The target was a DUF423-domain-containing protein from Fungi incertae sedis, and the sequence used may be only one domain of it. The binder was a nanobody, numbered sequentially along the chain shown.

Target sequence: MDLSKVPAWRYGCILGASGVFLGAYGAHGLAKLVNNDAVKLANWRTAYQFQFFAALTLLAIGLGHEKLRRPQLASNLVLAGAIGFSGSIYALTLKPKLGRYIGPVTPLGGLSMAAGFLTMLL

Starting nanobody sequence: QVQLQESGGGLVQPGGSLRLSCAASGRILITLSGSWFRQAPGKEREFVATAYTVGGLLFYADSVQGRFTVSRDNAKNTVYLQMNSLKPEDTAVYYCAIFALDSGGSLPFYWGQGTQVTVSS

This is the structural model for those sequences.
């Protein structure tokens, strides 16, 4: 079986690799941009940590998809959740004015990730 | 149903401090975020601060960064806004907003009635 053709595996690889680059930016470029604001740096760290959690989960779904009842649903919920959770945090850290418009996206992303996990249990 | 009770507003001199509280009552399964907004006379409501439950994430408007601190007490379903170094420009009605999963399974935003903060020299 060629894992490179499994969507969850591909998403996991993409999120994992991009997470490394976003983490590296957080350690170097972001500190200058936000004047070493500890809160913004901590938020950025949380975002790429949860992106890594999602990446690993997607890789696991890819490896085990034939043993899951709803592997596509699980992977879609985890992926959409990670984009919503981590992506909104990255955006809010860089442009706080967006808080007026995308405030609920972050917690909805978290719920989507949780639902993805629960889908694999049921 | 969920009801929000805001408190802690009032009149304060420039440079002073106030602590706003927003307590949610009713059946909430999970509080996902607690936010503060404010509206000055003749202006649109603007974002002030948000505390998310997951990850301990905190966001602030640039105008209050370093002066205000948002926090939560999960056991009491309460959101706080500590306002230090207050300026006349901070004069507004402050609104609490809570995003939650309620006992009925819906994902509503609950809004408080607002509390007046007046900073006058």
């Amino acid at each position: 079986m060629d894992l490179s053709k499994v969507p969850a595996w591909r998403y996991g690889c993409i999120l994992g690799a991009s997470g490394v680059f976003l983490g590296a930016y957080g350690a170097h470029g972001l500190a200058k941009l936000v004047n070493n604001d500890a809160v913004k740096l901590a938020n950025w760290r949380t975002a790429y940590q949860f992106q890594f959690f999602a990446a690993l989960t997607l890789l696991a779904i890819g490896l085990g998809h034939e043993k899951l009842r709803r592997p596509q649903l699980a992977s879609n919920l985890v992926l959409a959740g990670a984009i919503g959770f981590s992506g909104s945090i990255y955006a809010l850290t860089l442009k706080p004015k967006l808080g007026r418009y995308i405030g609920p996206v972050t917690p909805l992303g978290g719920l989507s990730m949780a639902a993805g996990f629960l889908t694999m249990l049921l | 149903q969920v009801q929000l009770q805001e408190s802690g507003g009032g009149l304060v001199q420039p440079g002073g401090s106030l602590r706003l509280s927003c307590a949610a009552s009713g059946r909430i399964l999970i509080t996902l975020s607690g936010s503060w907004f404010r509206q000055a006379p003749g202006k649109e409501r603007e974002f002030v601060a948000t505390a998310y439950t997951v990850g301990g994430l905190l966001f602030y408007a640039d105008s209050v960064q370093g002066r205000f601190t948002v926090s939560r007490d999960n056991a009491k379903n309460t959101v706080y806004l500590q306002m230090n170094s207050l300026k006349p420009e901070d004069t507004a009605v402050y609104y609490c907003a809570i995003f939650a999963l309620d006992s009925g399974g819906s994902l509503p935003f609950y809004w408080g009635q607002g509390t007046q903060v007046t900073v006058s020299s």

Every structure and every binding outcome described here was computed, and none was measured.

### Mutant 1: L57K and F99Y

The first mutant carried two changes to the starting nanobody, L57K in CDR2 and F99Y in CDR3. Its predicted binding was far weaker, so the starting design remained the parent. In the parent, binder L57 lay against target N43, T46, F85 and I89, while binder F99 packed against target P104, P107 and L108. The mutant complex was not modelled reliably enough to read new contacts for either residue. Lysine's positive charge was probably a poor match for a site containing F85 and I89, but the pair was tested together, so the loss cannot be assigned to one change.

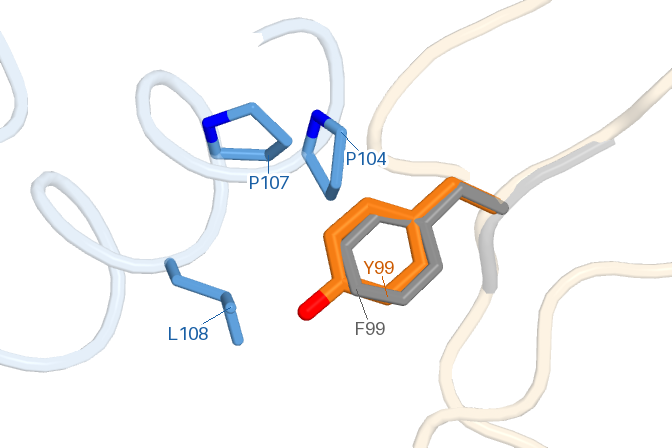
F99Y laid onto the parent's pose, with the old side chain in gray, the new one in orange and target residues P104, P107 and L108 in blue. Each close-up shows one of several predicted models, with close polar atoms joined by dashes; the text counts only contacts that most of the models share.

### Mutant 2: L58Y

A single change, L58Y in CDR2, left predicted binding about the same as the parent's, and it was not carried forward. L58 met the target through its backbone, which hydrogen-bonded to target N43, and Y58 made the same bond. Leucine and tyrosine differ considerably in size and polarity, yet the contact did not depend on the side chain. That probably explains why the swap mattered so little.

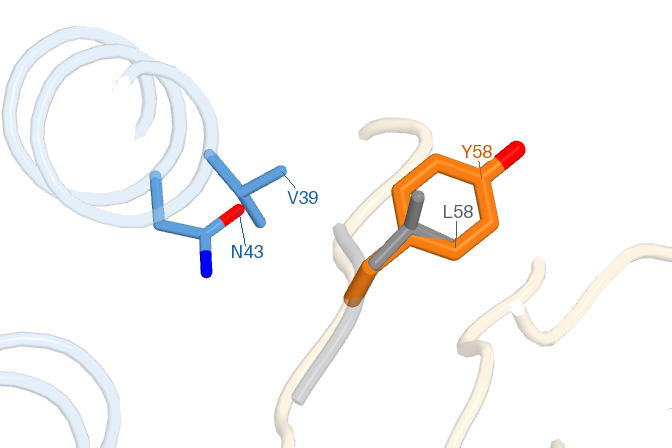
L58Y in CDR2, shown with target residues V39 and N43.

### Mutant 3: F59Y

The next change, F59Y, was also in CDR2. The predicted effect was neutral, and the parent stayed as it was. F59 had packed against target N43, I89 and L92; Y59 kept N43 and L92 but no longer contacted I89. Elsewhere, the salt bridge between binder E44 in the framework and target R100 was absent from the mutant model. Tyrosine retains the aromatic ring and adds only a hydroxyl, so a small effect at this position was plausible. The contacts do not show what offset the missing salt bridge.

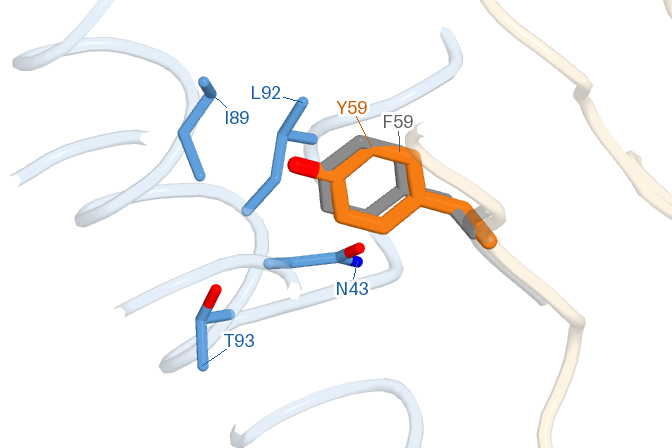
F59Y in CDR2, shown with target residues N43, I89, L92 and T93.

### Mutant 4: V54W and L107V

This mutant combined V54W in CDR2 with L107V in CDR3. It was expected to bind about as well as the parent, which was retained. V54 had packed against target F50 and F85. The much larger W54 kept F85, lost F50, and picked up P107 and G110. At the other position, V107 still rested on target L111, as L107 had. The contacts given up and gained at 54 may have roughly balanced, although the separate effects of the two changes remain unknown.

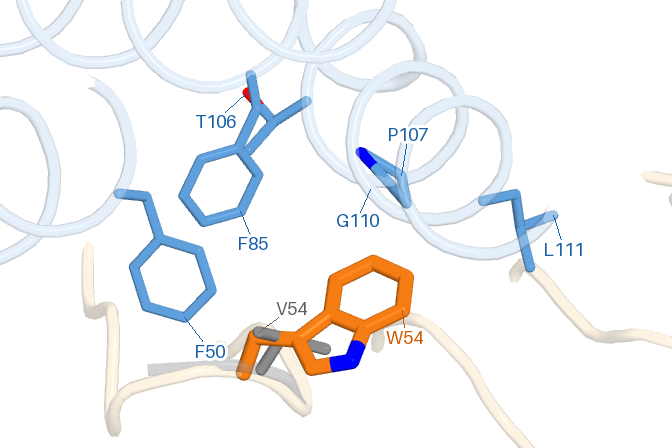
V54W in CDR2, shown with target residues F50, F85, T106, P107, G110 and L111.

### Mutant 5: G55T

G55T placed a side chain on a CDR2 glycine. The mutant was a poorer predicted binder than the parent, and the change was dropped. G55 had made only a slight contact with target T46, so little direct interaction was at stake. The model gave no dependable position for T55. Because this was the only change, the loss belongs to it. A likely reason is size: threonine is bulkier than glycine, and there may have been little room for it beside the target.

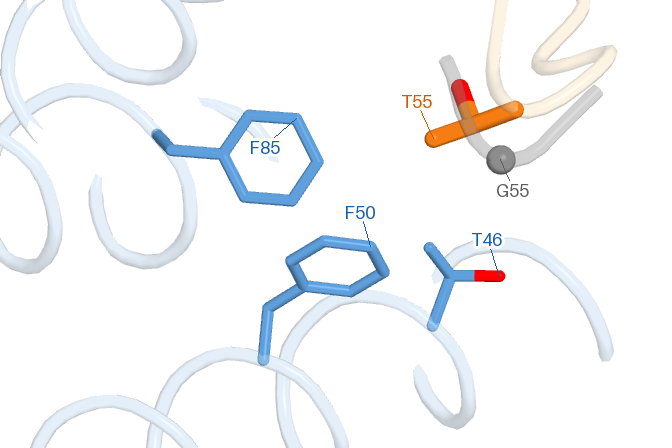
G55T in CDR2, shown with target residues T46, F50 and F85.

### Mutant 6: L32N and L57F

Here L32N in CDR1 was paired with L57F in CDR2. The pair was expected to reduce affinity severely, and the parent was kept. Binder L32 had packed against target P107 and L111, and L57 against N43, T46, F85 and I89. Neither new residue could be placed with confidence. Asparagine is polar and would be a weak substitute for leucine beside P107 and L111, while phenylalanine stays nonpolar but is bulkier. Either change could have contributed, and the result does not separate them.

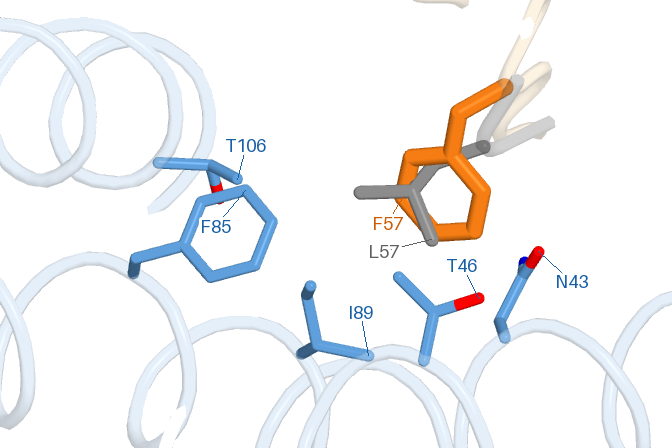
L57F in CDR2, shown with target residues N43, T46, F85, I89 and T106.

### Mutant 7: V54I and F109L

V54I in CDR2 was tested together with F109L in CDR3. The predicted effect was positive, and this mutant became the new parent. I54 kept the contacts that V54 had made with target F50 and F85 and added one with G110. Position 109 had no steady contact with the target before or after the change. The slightly larger nonpolar side chain at 54 may have helped by filling more space beside F50 and F85, where the much bulkier tryptophan had lost F50. Even so, a contribution from F109L cannot be excluded.

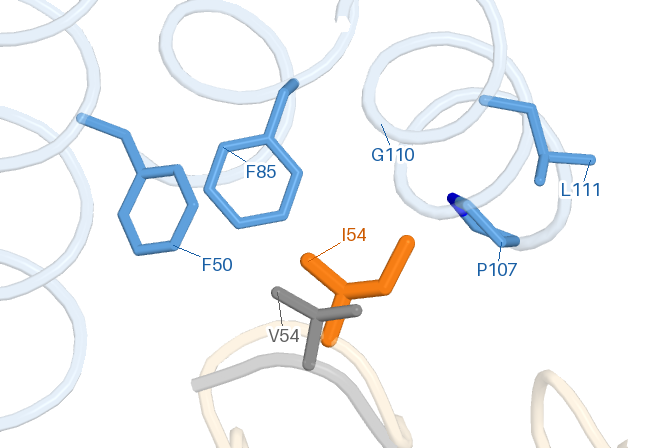
V54I in CDR2, shown with target residues F50, F85, P107, G110 and L111.

### Mutant 8: Y52F

Y52F, again in CDR2, removed a single hydroxyl group. Predicted binding was weaker, and the parent was unchanged. The side chain of Y52 had hydrogen-bonded to the backbone of target G103 while packing against G103, T106 and P107. F52 still packed against T106 and P107, but the hydrogen bond and the contact with G103 were gone. Since nothing else was altered, the loss can be attributed to this change, and the missing polar interaction is the most likely reason.

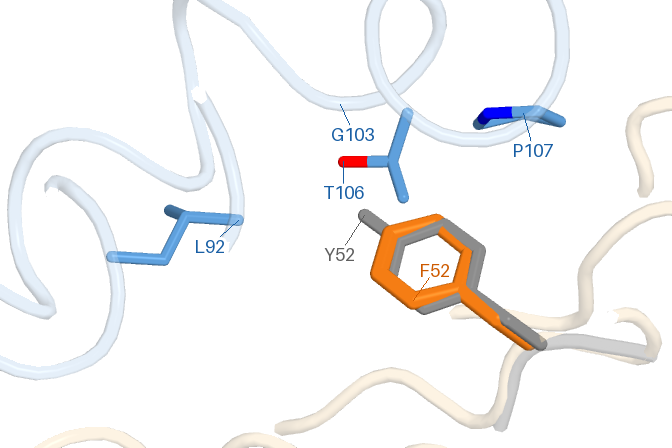
Y52F in CDR2, shown with target residues L92, G103, T106 and P107.

### Mutant 9: I54S and L57T

Two CDR2 residues were made polar at once, I54S and L57T. The mutant was expected to be a much weaker binder, and neither change was kept. I54 had packed against target F50, F85 and G110, and L57 against N43, T46, F85 and I89. No trustworthy contacts could be read for S54 or T57. Both replacements are smaller and more polar than the residues they displaced, which probably suited F50, F85 and I89 poorly. How the loss divided between them is unknown.

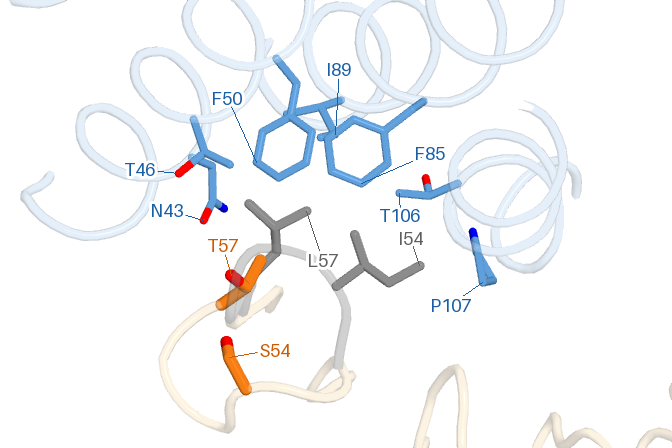
I54S and L57T laid onto the parent's pose, shown with target residues N43, T46, F50, F85, I89, T106 and P107.

### Mutant 10: F99Y and L107I

F99Y returned in this mutant, now alongside L107I, also in CDR3. Together they made a poorer predicted binder, and the parent held its place. The contacts at 99 did not shrink: F99 had packed against target P107 and L108, and Y99 packed against both and P104. L107, by contrast, had rested firmly on L111, whereas I107 only grazed L108 and L111. Binder L32 also gained a contact with P107. The weakened packing at 107 may have contributed, but tyrosine at 99 was not tested alone and cannot be cleared.

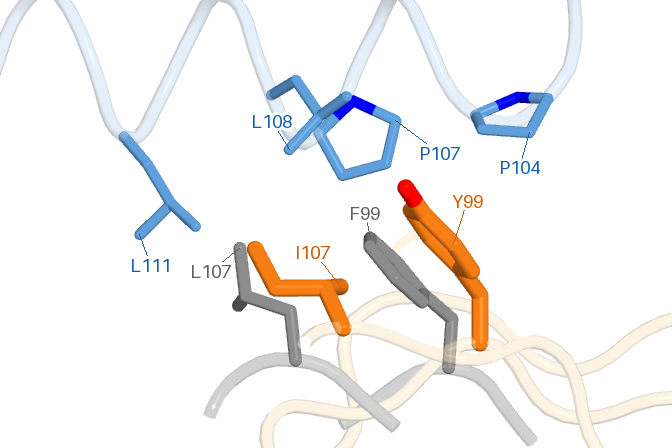
F99Y and L107I in CDR3, shown with target residues P104, P107, L108 and L111.

### Mutant 11: L58S

Position 58 was changed again, this time by L58S alone. There was no appreciable change in predicted binding, and the parent was retained. As with tyrosine earlier, the backbone hydrogen bond to target N43 survived. The neighboring binder residue L57 lost its contact with F85, without a visible cost in the prediction. Serine is small and polar, tyrosine large and aromatic, and both were tolerated, which supports the inference that the side chain at 58 had little influence.

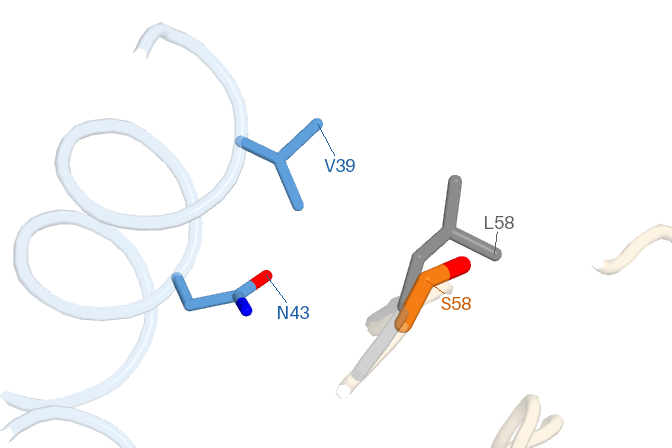
L58S in CDR2, shown with target residues V39 and N43.

### Mutant 12: F59I and S106L

F59I in CDR2 was joined by S106L in CDR3. This was a better predicted binder than its parent and replaced it. F59 had packed against target N43, I89 and L92; I59 packed against L92 and P96 instead. Position 106 had no steady target contact in either form. Elsewhere, binder L32 gained P107 and Y52 gained L92. Isoleucine is nonpolar, as are L92 and P96, so it plausibly suited that part of the surface. The improvement still belongs to the pair, because neither change was tested alone.

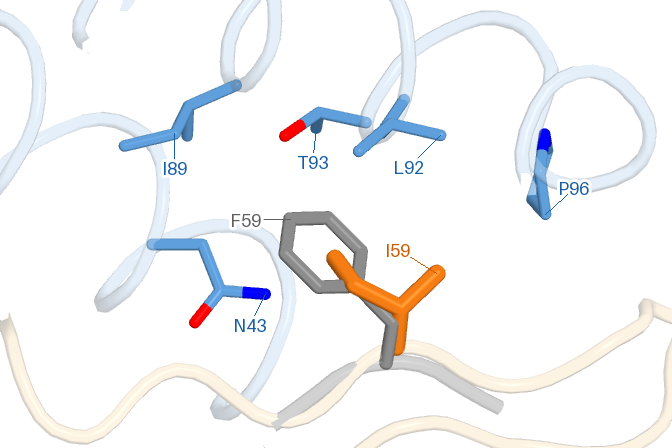
F59I in CDR2, shown with target residues N43, I89, L92, T93 and P96.

### Mutant 13: L57P

L57P was a single change in CDR2. It was expected to enhance affinity, and the mutant became the parent. The contacts alone would not have suggested this. L57 had packed against target N43, T46, F85 and I89, whereas P57 kept only I89. The gain can be credited to proline, since nothing else was changed, but the listed interactions do not explain it.

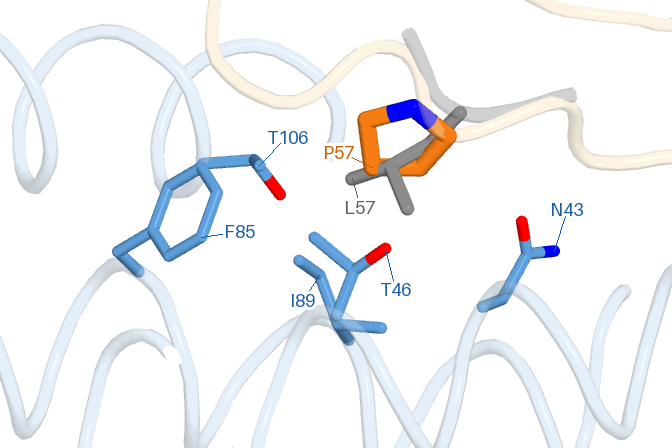
L57P in CDR2, shown with target residues N43, T46, F85, I89 and T106.

### Mutant 14: G56N

G56N replaced a CDR2 glycine with a larger, polar residue. The mutant was predicted to bind about as well as the parent, and it was not carried forward. Neither G56 nor N56 had a steady contact with the target. With no direct interaction to gain or lose, a neutral result was unsurprising. It also contrasted with the neighboring glycine at 55, where adding a threonine side chain had been unfavorable.

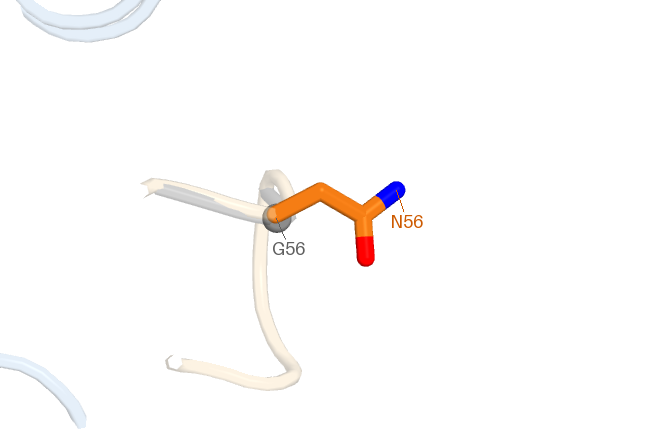
G56N in CDR2, where no target residue was close enough to be drawn.

### Mutant 15: L32I and L107G

This mutant paired L32I in CDR1 with L107G in CDR3. Predicted binding was much weaker, and the parent stood. L32 had packed against target P107, and L107 against L111. The model did not place I32 or G107 reliably. Glycine has no side chain with which to replace leucine's packing on L111, which may account for part of the loss. The share due to L32I could not be determined.

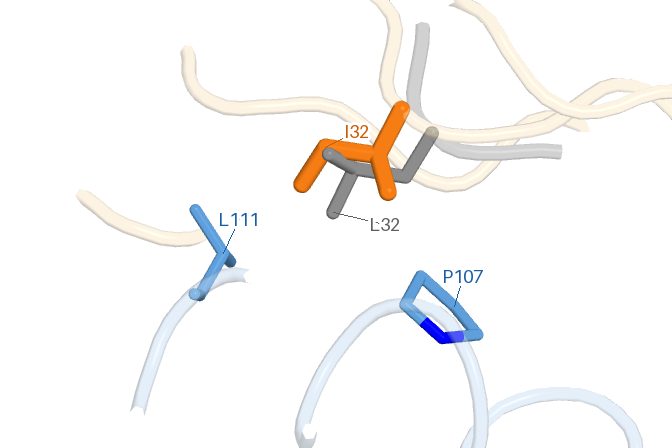
L32I in CDR1, shown with target residues P107 and L111.

### The final design

The best design was therefore the parent produced by L57P, which also carried V54I, F109L, F59I and S106L. It was predicted to be a far stronger binder than the starting nanobody.

Final nanobody sequence: QVQLQESGGGLVQPGGSLRLSCAASGRILITLSGSWFRQAPGKEREFVATAYTIGGPLIYADSVQGRFTVSRDNAKNTVYLQMNSLKPEDTAVYYCAIFALDSGGLLPLYWGQGTQVTVSS

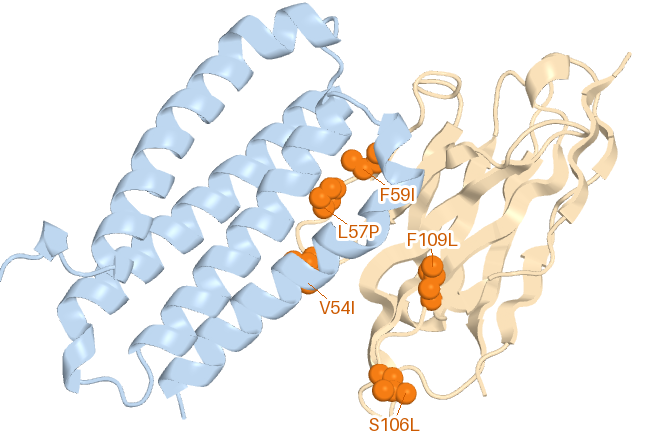
The whole final complex, with the target in pale blue, the binder in pale orange and the side chains that differ from the start as orange spheres.

### What this target wants from a binder

The predictions favored a largely nonpolar CDR2 surface with one well-placed polar group. At binder position 54, isoleucine packed against target F50, F85, G110 and L111 in the final model; a medium-sized nonpolar side chain is the best-supported choice, and serine appeared only in a much weaker pair. Position 52 favored tyrosine, whose side chain bonded to the backbone of G103. Position 59 accepted aromatic residues, and isoleucine there belonged to an improved pair.

Position 57 favored proline, for reasons the contacts leave open. Lysine, phenylalanine and threonine all failed there, though always with a partner change. Position 58 needed only its backbone bond to N43. Glycine was preferred over threonine at 55, while 56 was tolerant.

Leucines at 32 and 107 and phenylalanine at 99 supplied nonpolar packing on P104, P107, L108 and L111. Keeping them is the cautious choice, although their replacements were never tested alone. The final model also paired binder E44 with target R100 and binder D62 with target K40, so acidic residues seem suitable there, but neither was varied directly. The main things to avoid are loss of the Y52 hydroxyl, added bulk at 55 and, more tentatively, polar or charged side chains facing F50, F85 and I89.